# Editing a minibinder against a COX assembly mitochondrial protein

Target, COX assembly mitochondrial protein from Cebinae (possibly one domain of it): MALDPADQHLRHVEKDVLIPKKMREKARERCSEQIQDFTKCCKDSGVLMVIKCRKENSALKECLTAYYTDPAFYEECKMEYLKEREEFRRTGIPAKKRLQKLPTSM

Starting binder, 88 residues: GEEVEKLIIKLVRITARDVRELIRQIEGQRDKEIRRILLEQLEFYNQILPELLDEVESGIENEETAAELAKKIRKVRRAVRRVLREYR

In silico complex, binder last:
Amino acid sequence: MALDPADQHLRHVEKDVLIPKKMREKARERCSEQIQDFTKCCKDSGVLMVIKCRKENSALKECLTAYYTDPAFYEECKMEYLKEREEFRRTGIPAKKRLQKLPTSM
Amino acid sequence: GEEVEKLIIKLVRITARDVRELIRQIEGQRDKEIRRILLEQLEFYNQILPELLDEVESGIENEETAAELAKKIRKVRRAVRRVLREYR
Repeated sequence: MALDPADQHLRHVEKDVLIPKKMREKARERCSEQIQDFTKCCKDSGVLMVIKCRKENSALKECLTAYYTDPAFYEECKMEYLKEREEFRRTGIPAKKRLQKLPTSM
Repeated sequence: GEEVEKLIIKLVRITARDVRELIRQIEGQRDKEIRRILLEQLEFYNQILPELLDEVESGIENEETAAELAKKIRKVRRAVRRVLREYR
């Protein structure tokens, strides 16, 4: 088994909380069109969204699920997290966050 | 009108079906991040159900039918709130 040196230095909170948080943020960016389409359909439809927005709902679910189950996407998010961690260790300046709070849907 | 009543009845039935299936998917899902996606979908139903109840109470003239549909919606709302509380 080949060990990734970066994995050897990941703390529990990094593996279980911070990298998954980065993945959620990035997946929402990648699926932003599907989020906008579903959101607009819901706003336009009200209670009728349960019948009118099925296609948009399915597209959003599929987009997010595809990223969450993609090992390459996980590695991309992990490497981006590690880059931001090293920049913070060097400068003392936190990475610019799209938002400091957790994603609003969570 | 009668056309509005038929639509409301259809929305109640479809919503109850979709929520029941979504809850089954949530309870069977072991991947925490995929379950989070499903919980977000359940939250949209949580926001819609009070509006659907309002439509039943204002749009169904027969009081027995309205009460029956309202009871079904309230049961669905309780199930949704329980699952949201339990899983997140």

The site was mostly helical. It included a hydrophobic stretch from the target's Val47 to Ile51, polar residues such as Arg24, Arg54, Asn57 and Lys61, and a nonpolar patch at Leu64 and Tyr68. The binder met it with its first two helices.

All structures and binding outcomes here were computed, not measured. Each candidate was made from, and compared with, the best design so far, called the baseline.

## 1. L11F

L11F ranked far worse than the baseline. In the binder's first helix, Leu11 had nestled against the target's Leu48 and Ile51. With phenylalanine, no reliable complex emerged. The ring is also hydrophobic, but may have been too bulky and rigid for this space.

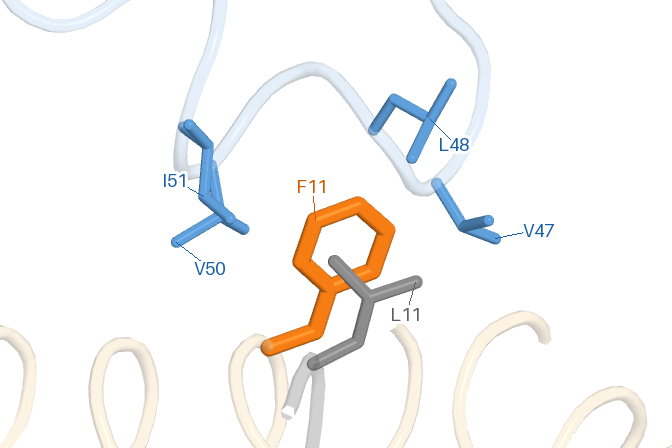
L11F, with the old side chain gray, the new one orange and the target's Val47, Leu48, Val50 and Ile51 blue. Each close-up shows one of several predicted models, with close polar atoms joined by dashes; the discussion ignores those that don't recur across predictions.

## 2. Q41E

Q41E was predicted to weaken binding greatly. Gln41, in the binder's second helix, had hydrogen-bonded to the target's Asn57, and the variant's placement was uncertain. Glutamate keeps the shape but adds a charge and cannot donate a hydrogen bond, suggesting that the neutral amide mattered.

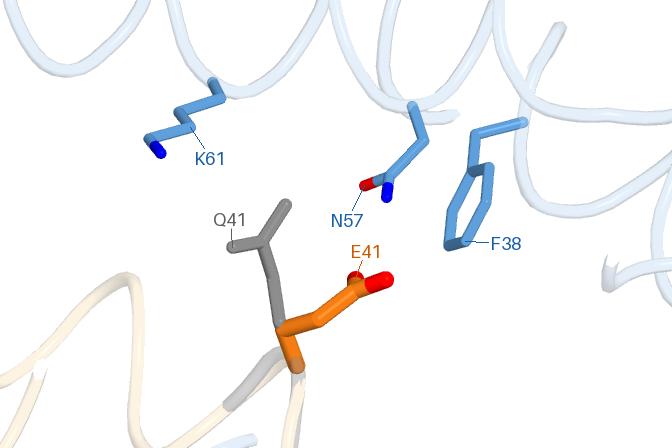
Q41E laid onto the baseline's pose, near the target's Phe38, Asn57 and Lys61.

## 3. I14L and F44G

Together, I14L and F44G made a much poorer predicted binder, with no dependable pose. The binder's Ile14 had rested on the target's Ile51, and its Phe44 on the target's Phe38. Glycine removes the ring and tends to destabilize helices, making it the likelier cause, but neither edit was tested alone.

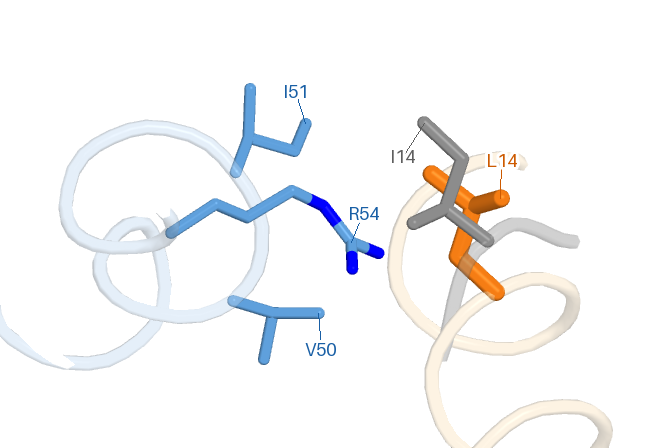
I14L beside the target's Val50, Ile51 and Arg54.

## 4. L7I

L7I ranked about level with the baseline, which stayed. Leu7, early in the binder's first helix, had leaned on the target's Leu48, which isoleucine only grazed. Meanwhile the binder's Phe44 gained contact with the target's Cys42 and Met49. Close packing at position 7 seemed dispensable, or its loss was offset.

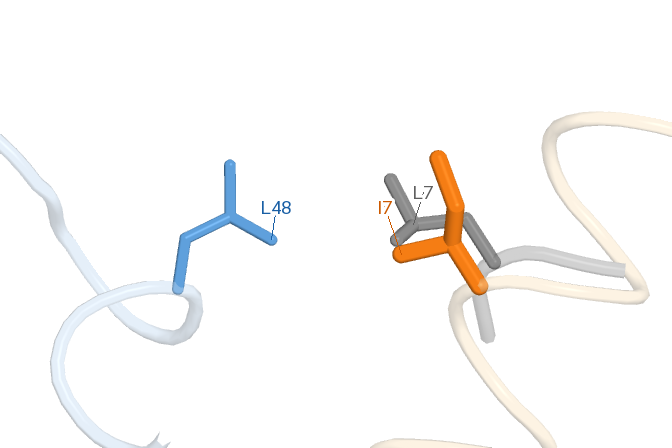
L7I beside the target's Leu48.

## 5. E51Q

Predicted binding hardly changed with E51Q, and the edit was dropped. The binder's Glu51 had skimmed the target's Gly46 and Val47, whereas glutamine sat more firmly against Val47. Removing a charge beside a nonpolar residue is reasonable chemistry, but brought no evident benefit.

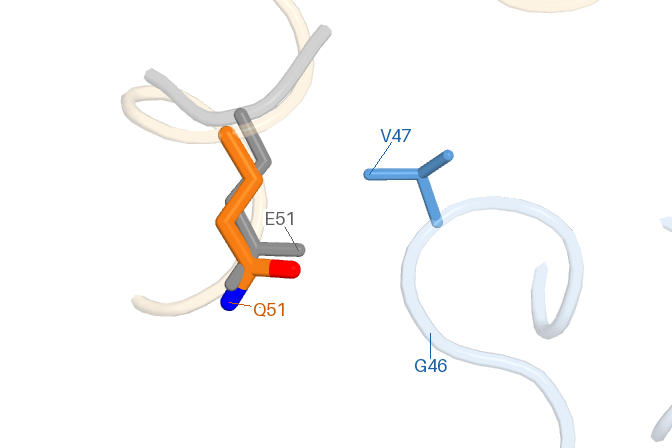
E51Q near the target's Gly46 and Val47.

## 6. E40L

E40L left the ranking essentially unchanged and was not kept. The binder's Glu40 had lain against Met106 at the target's tail. Leucine, though a natural partner for methionine, scarcely reached it, while the binder's Phe44 picked up the target's Met49.

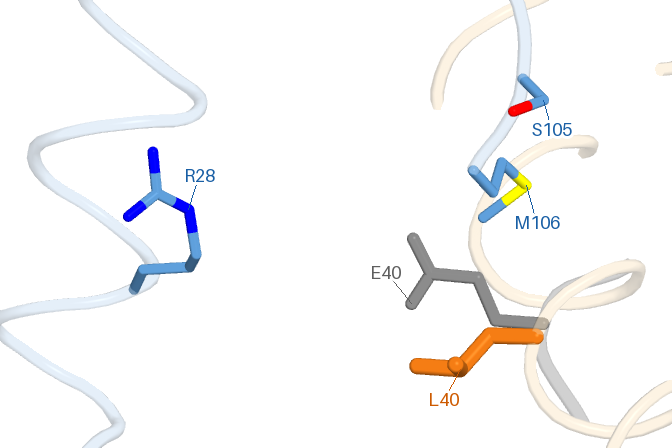
E40L with the target's Arg28, Ser105 and Met106.

## 7. G1S and R36K

G1S with R36K made no appreciable difference to predicted binding, so the baseline stood. Binder position 1 had no lasting target contact in either form. Lys36, like Arg36, lay against the target's Arg24, preserving a close pairing of positive charges. New contacts from the binder's Glu33 and Phe44, to the target's Pro20 and Cys42 respectively, brought no net gain.

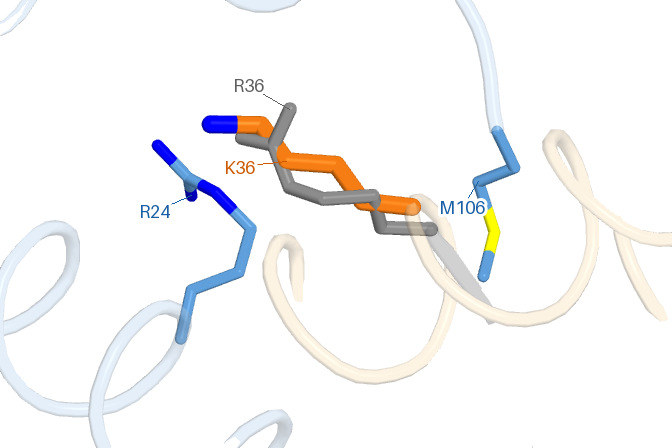
R36K near the target's Arg24 and Met106.

## 8. Y45N

The Y45N candidate ranked far worse. Tyr45, in the binder's second helix, had covered the target's Val50, and without it the complex could not be modelled with confidence. Small, polar asparagine probably could not replace the ring's broad surface.

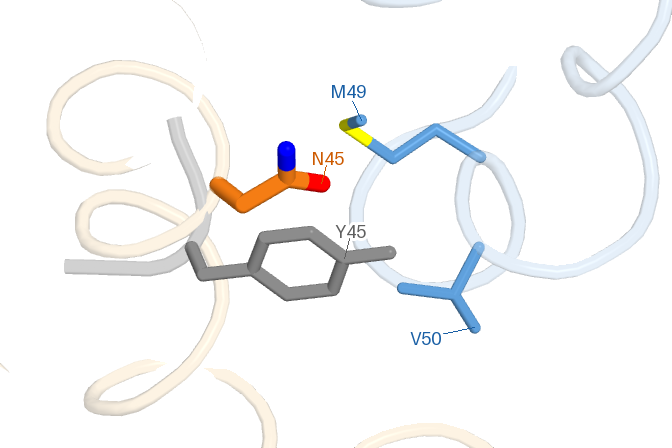
Y45N laid onto the baseline's pose, by the target's Met49 and Val50.

## 9. L52K

L52K sharply weakened predicted binding and left the pose unresolved. The binder's Leu52 had only brushed the target's Val47, so that contact hardly explains the loss. Lysine may have brought charge into a hydrophobic region or disturbed packing between the binder's own helices.

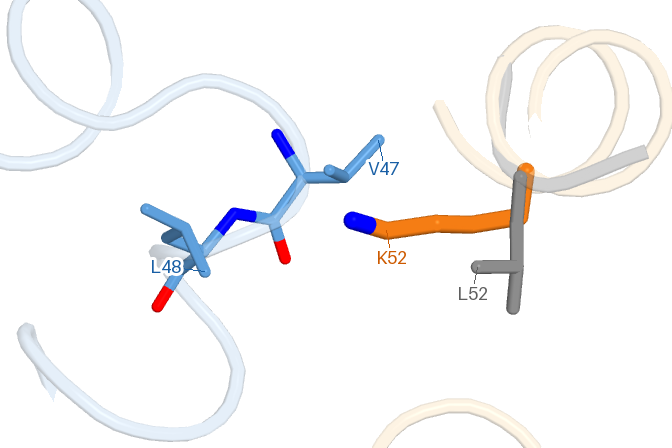
L52K laid onto the baseline's pose, by the target's Val47 and Leu48.

## 10. Q41V and I48L

Combining Q41V with I48L gave a far poorer predicted binder that found no convincing position on the target. Valine could not reproduce the hydrogen bond from the binder's Gln41 to the target's Asn57. Leucine reshaped the binder's Ile48, which had fitted against the target's Val47 and Met49. Either edit could have been responsible.

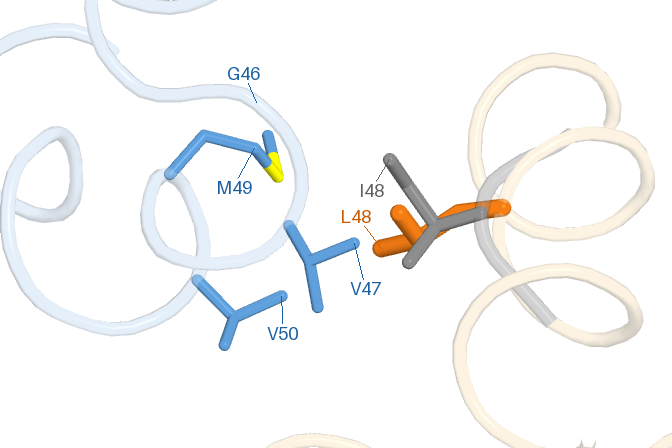
I48L with the target's Gly46, Val47, Met49 and Val50.

## 11. R88K

R88K ranked much like the baseline and was set aside. Neither side chain at the binder's last position held a contact with the target, and the positive charge was conserved.

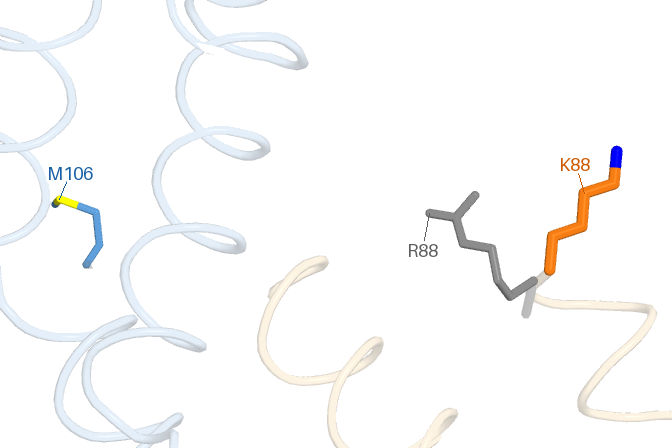
R88K shown with the target's Met106.

## 12. R17W and L38R

R17W plus L38R ranked worse, and the binding arrangement became unclear. The binder's Arg17 had sat near the target's Arg54, and its Leu38 had lightly touched the target's Lys61. Tryptophan removed a potential repulsion but added bulk, while Arg38 may have introduced a new repulsion. Their effects could not be separated.

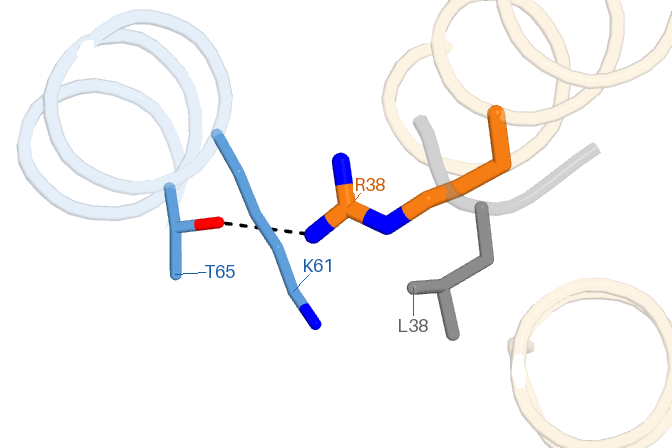
L38R near the target's Lys61 and Thr65.

## 13. Q41N

Q41N was predicted to strengthen binding and became the baseline. The binder's Asn41 kept the hydrogen bond to the target's Asn57 and also settled against Lys61. The shorter side chain retained the amide that glutamate and valine lacked, and may have fitted more snugly. The binder's Phe44 also met the target's Cys42, though that had happened before without benefit.

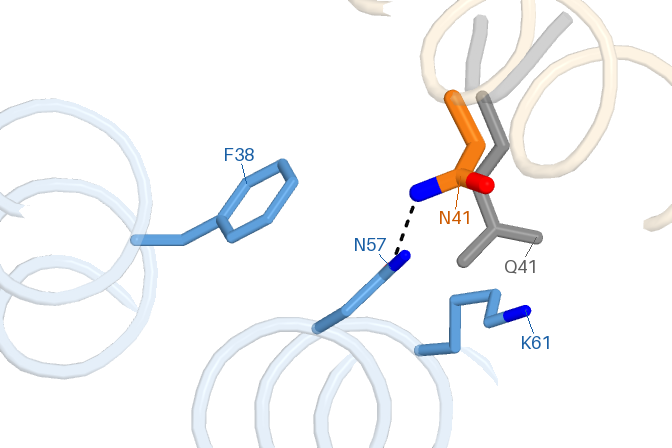
Q41N among the target's Phe38, Asn57 and Lys61.

## 14. Y45I

Y45I ranked far below the new baseline, and no trustworthy pose was found. Isoleucine is hydrophobic, yet apparently could not replace the binder's Tyr45 against the target's Val50. Taken with Y45N, this suggested a need for tyrosine's reach or flat ring.

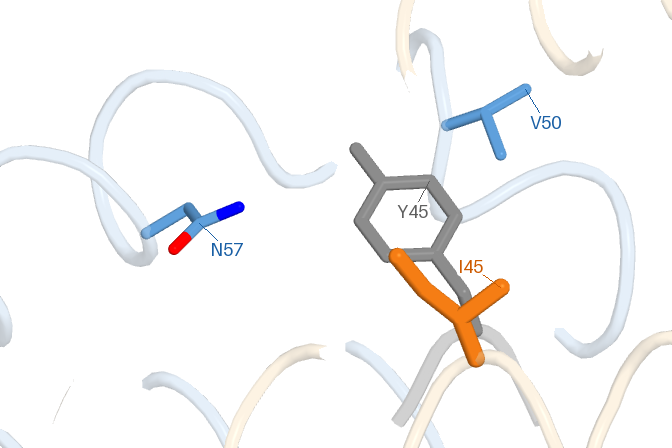
Y45I laid onto the baseline's pose, near the target's Val50 and Asn57.

## 15. E33N

E33N produced a much better predicted binder and was carried forward. Glu33, in the binder's second helix, had formed a salt bridge with the target's Arg24 and touched Tyr68. Asparagine kept the Tyr68 contact, lay against Arg24, and hydrogen-bonded to both Arg24 and the backbone of the target's Pro20. The binder's Asn41 also gained a hydrogen bond to the target's Lys61. An amide can donate to a backbone carbonyl, as a carboxylate cannot, which may explain why it outdid the salt bridge.

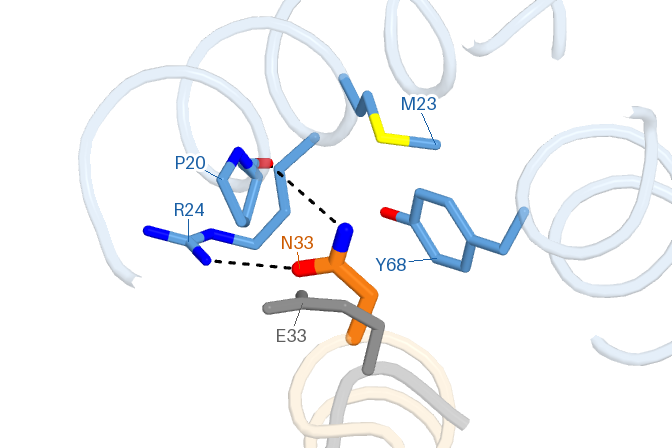
E33N with the target's Pro20, Met23, Arg24 and Tyr68.

## 16. Y45K and I48T

Y45K with I48T was predicted to weaken binding substantially. The binder's Tyr45 had covered the target's Met49 and Val50, whereas lysine merely grazed Asn57. The binder's Thr48 kept Ile48's contact with the target's Met49 but lost Val47. Farther off, the binder's Ile14 left the target's Val50, and its Asn33 lost the Pro20 hydrogen bond and close packing with Arg24. Losing hydrophobic surface plausibly loosened the wider interface, though neither edit was isolated.

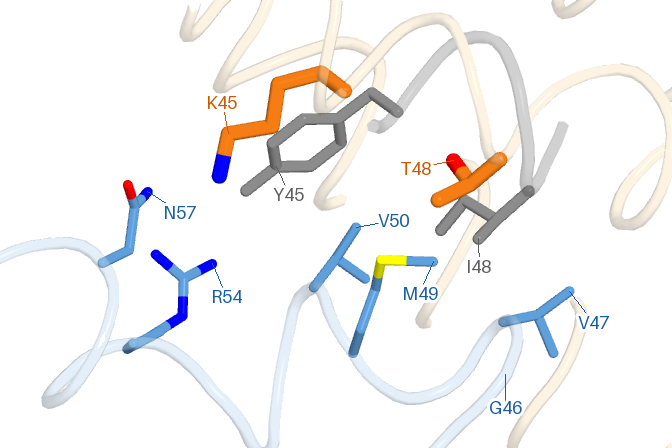
Y45K and I48T with the target's Val47, Met49, Val50 and Asn57.

## 17. I37L and L84R

I37L with L84R ranked better, and both entered the baseline. The binder's Ile37 had contacted the target's Lys61, Leu64 and Tyr68, while leucine kept only Leu64. Position 84, in the binder's third helix, had no steady target contact before or after. The binder's Asn41 lost its hydrogen bond to the target's Lys61, and its Phe44 lost the target's Met49. These contacts do not explain the gain, and neither edit can take the credit alone.

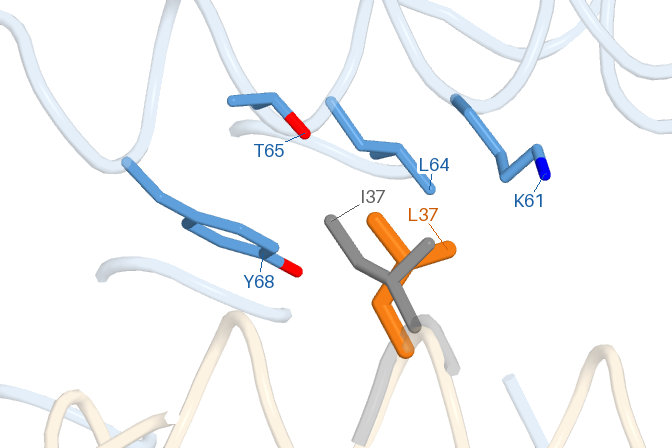
I37L among the target's Lys61, Leu64, Thr65 and Tyr68.

## 18. E40Q

With E40Q, predicted binding stayed about the same, as did the baseline. The binder's Glu40 had by now formed a salt bridge with the target's Arg28. Glutamine only skimmed the target's Arg28, Ser105 and Met106. As with E40L, the charge seemed to contribute little.

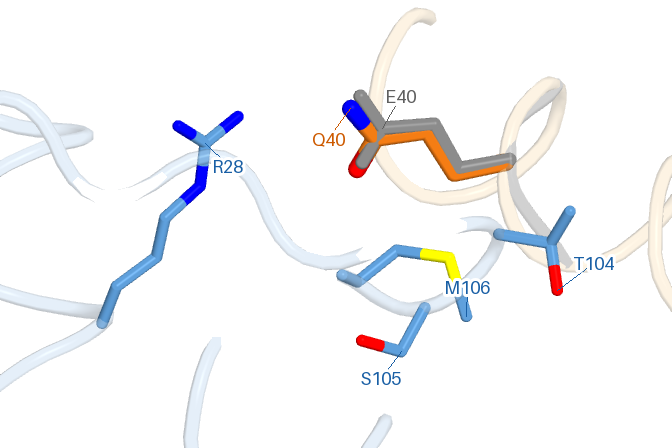
E40Q near the target's Arg28, Thr104, Ser105 and Met106.

## What the predictions favor

The best design was candidate 17, carrying E33N, I37L, Q41N and L84R. It ranked far better than the start, with a confidently modelled interface.

Final binder: GEEVEKLIIKLVRITARDVRELIRQIEGQRDKNIRRLLLENLEFYNQILPELLDEVESGIENEETAAELAKKIRKVRRAVRRVRREYR

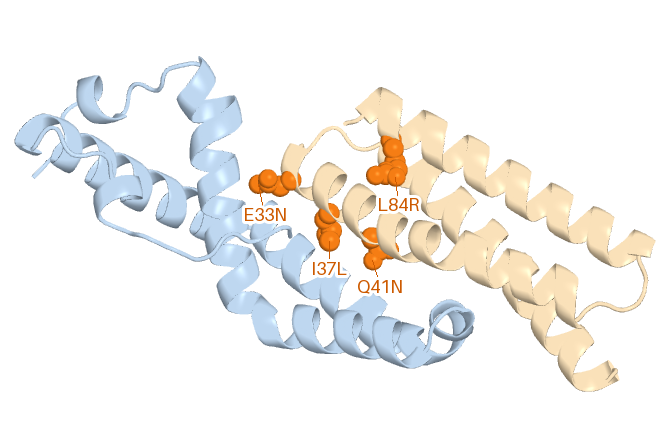
The final complex, with the target pale blue, the binder pale orange and the side chains that differ from the start as orange spheres.

The predictions favored hydrophobic cover for the target's Val47 to Ile51, particularly from the binder's Leu11, Tyr45 and Leu52. The binder's Ile14, Phe44 and Ile48 also seemed worth keeping, although they were only edited in pairs. Its Leu37 faced the target's Leu64, but was only tested alongside Arg84.

At the polar contacts, short neutral amides were preferred: the binder's Asn33 for the target's Pro20 backbone and Arg24, and its Asn41 for Asn57 and Lys61. The binder's Asp18 kept a salt bridge to the target's Arg54 but was never varied. Binder positions 1, 7, 36, 40, 51 and 88 tolerated the edits tried.

The predictions argued against a bulky ring at binder position 11, a negative charge at 41, a positive charge at 52, and giving up the aromatic side chain at 45.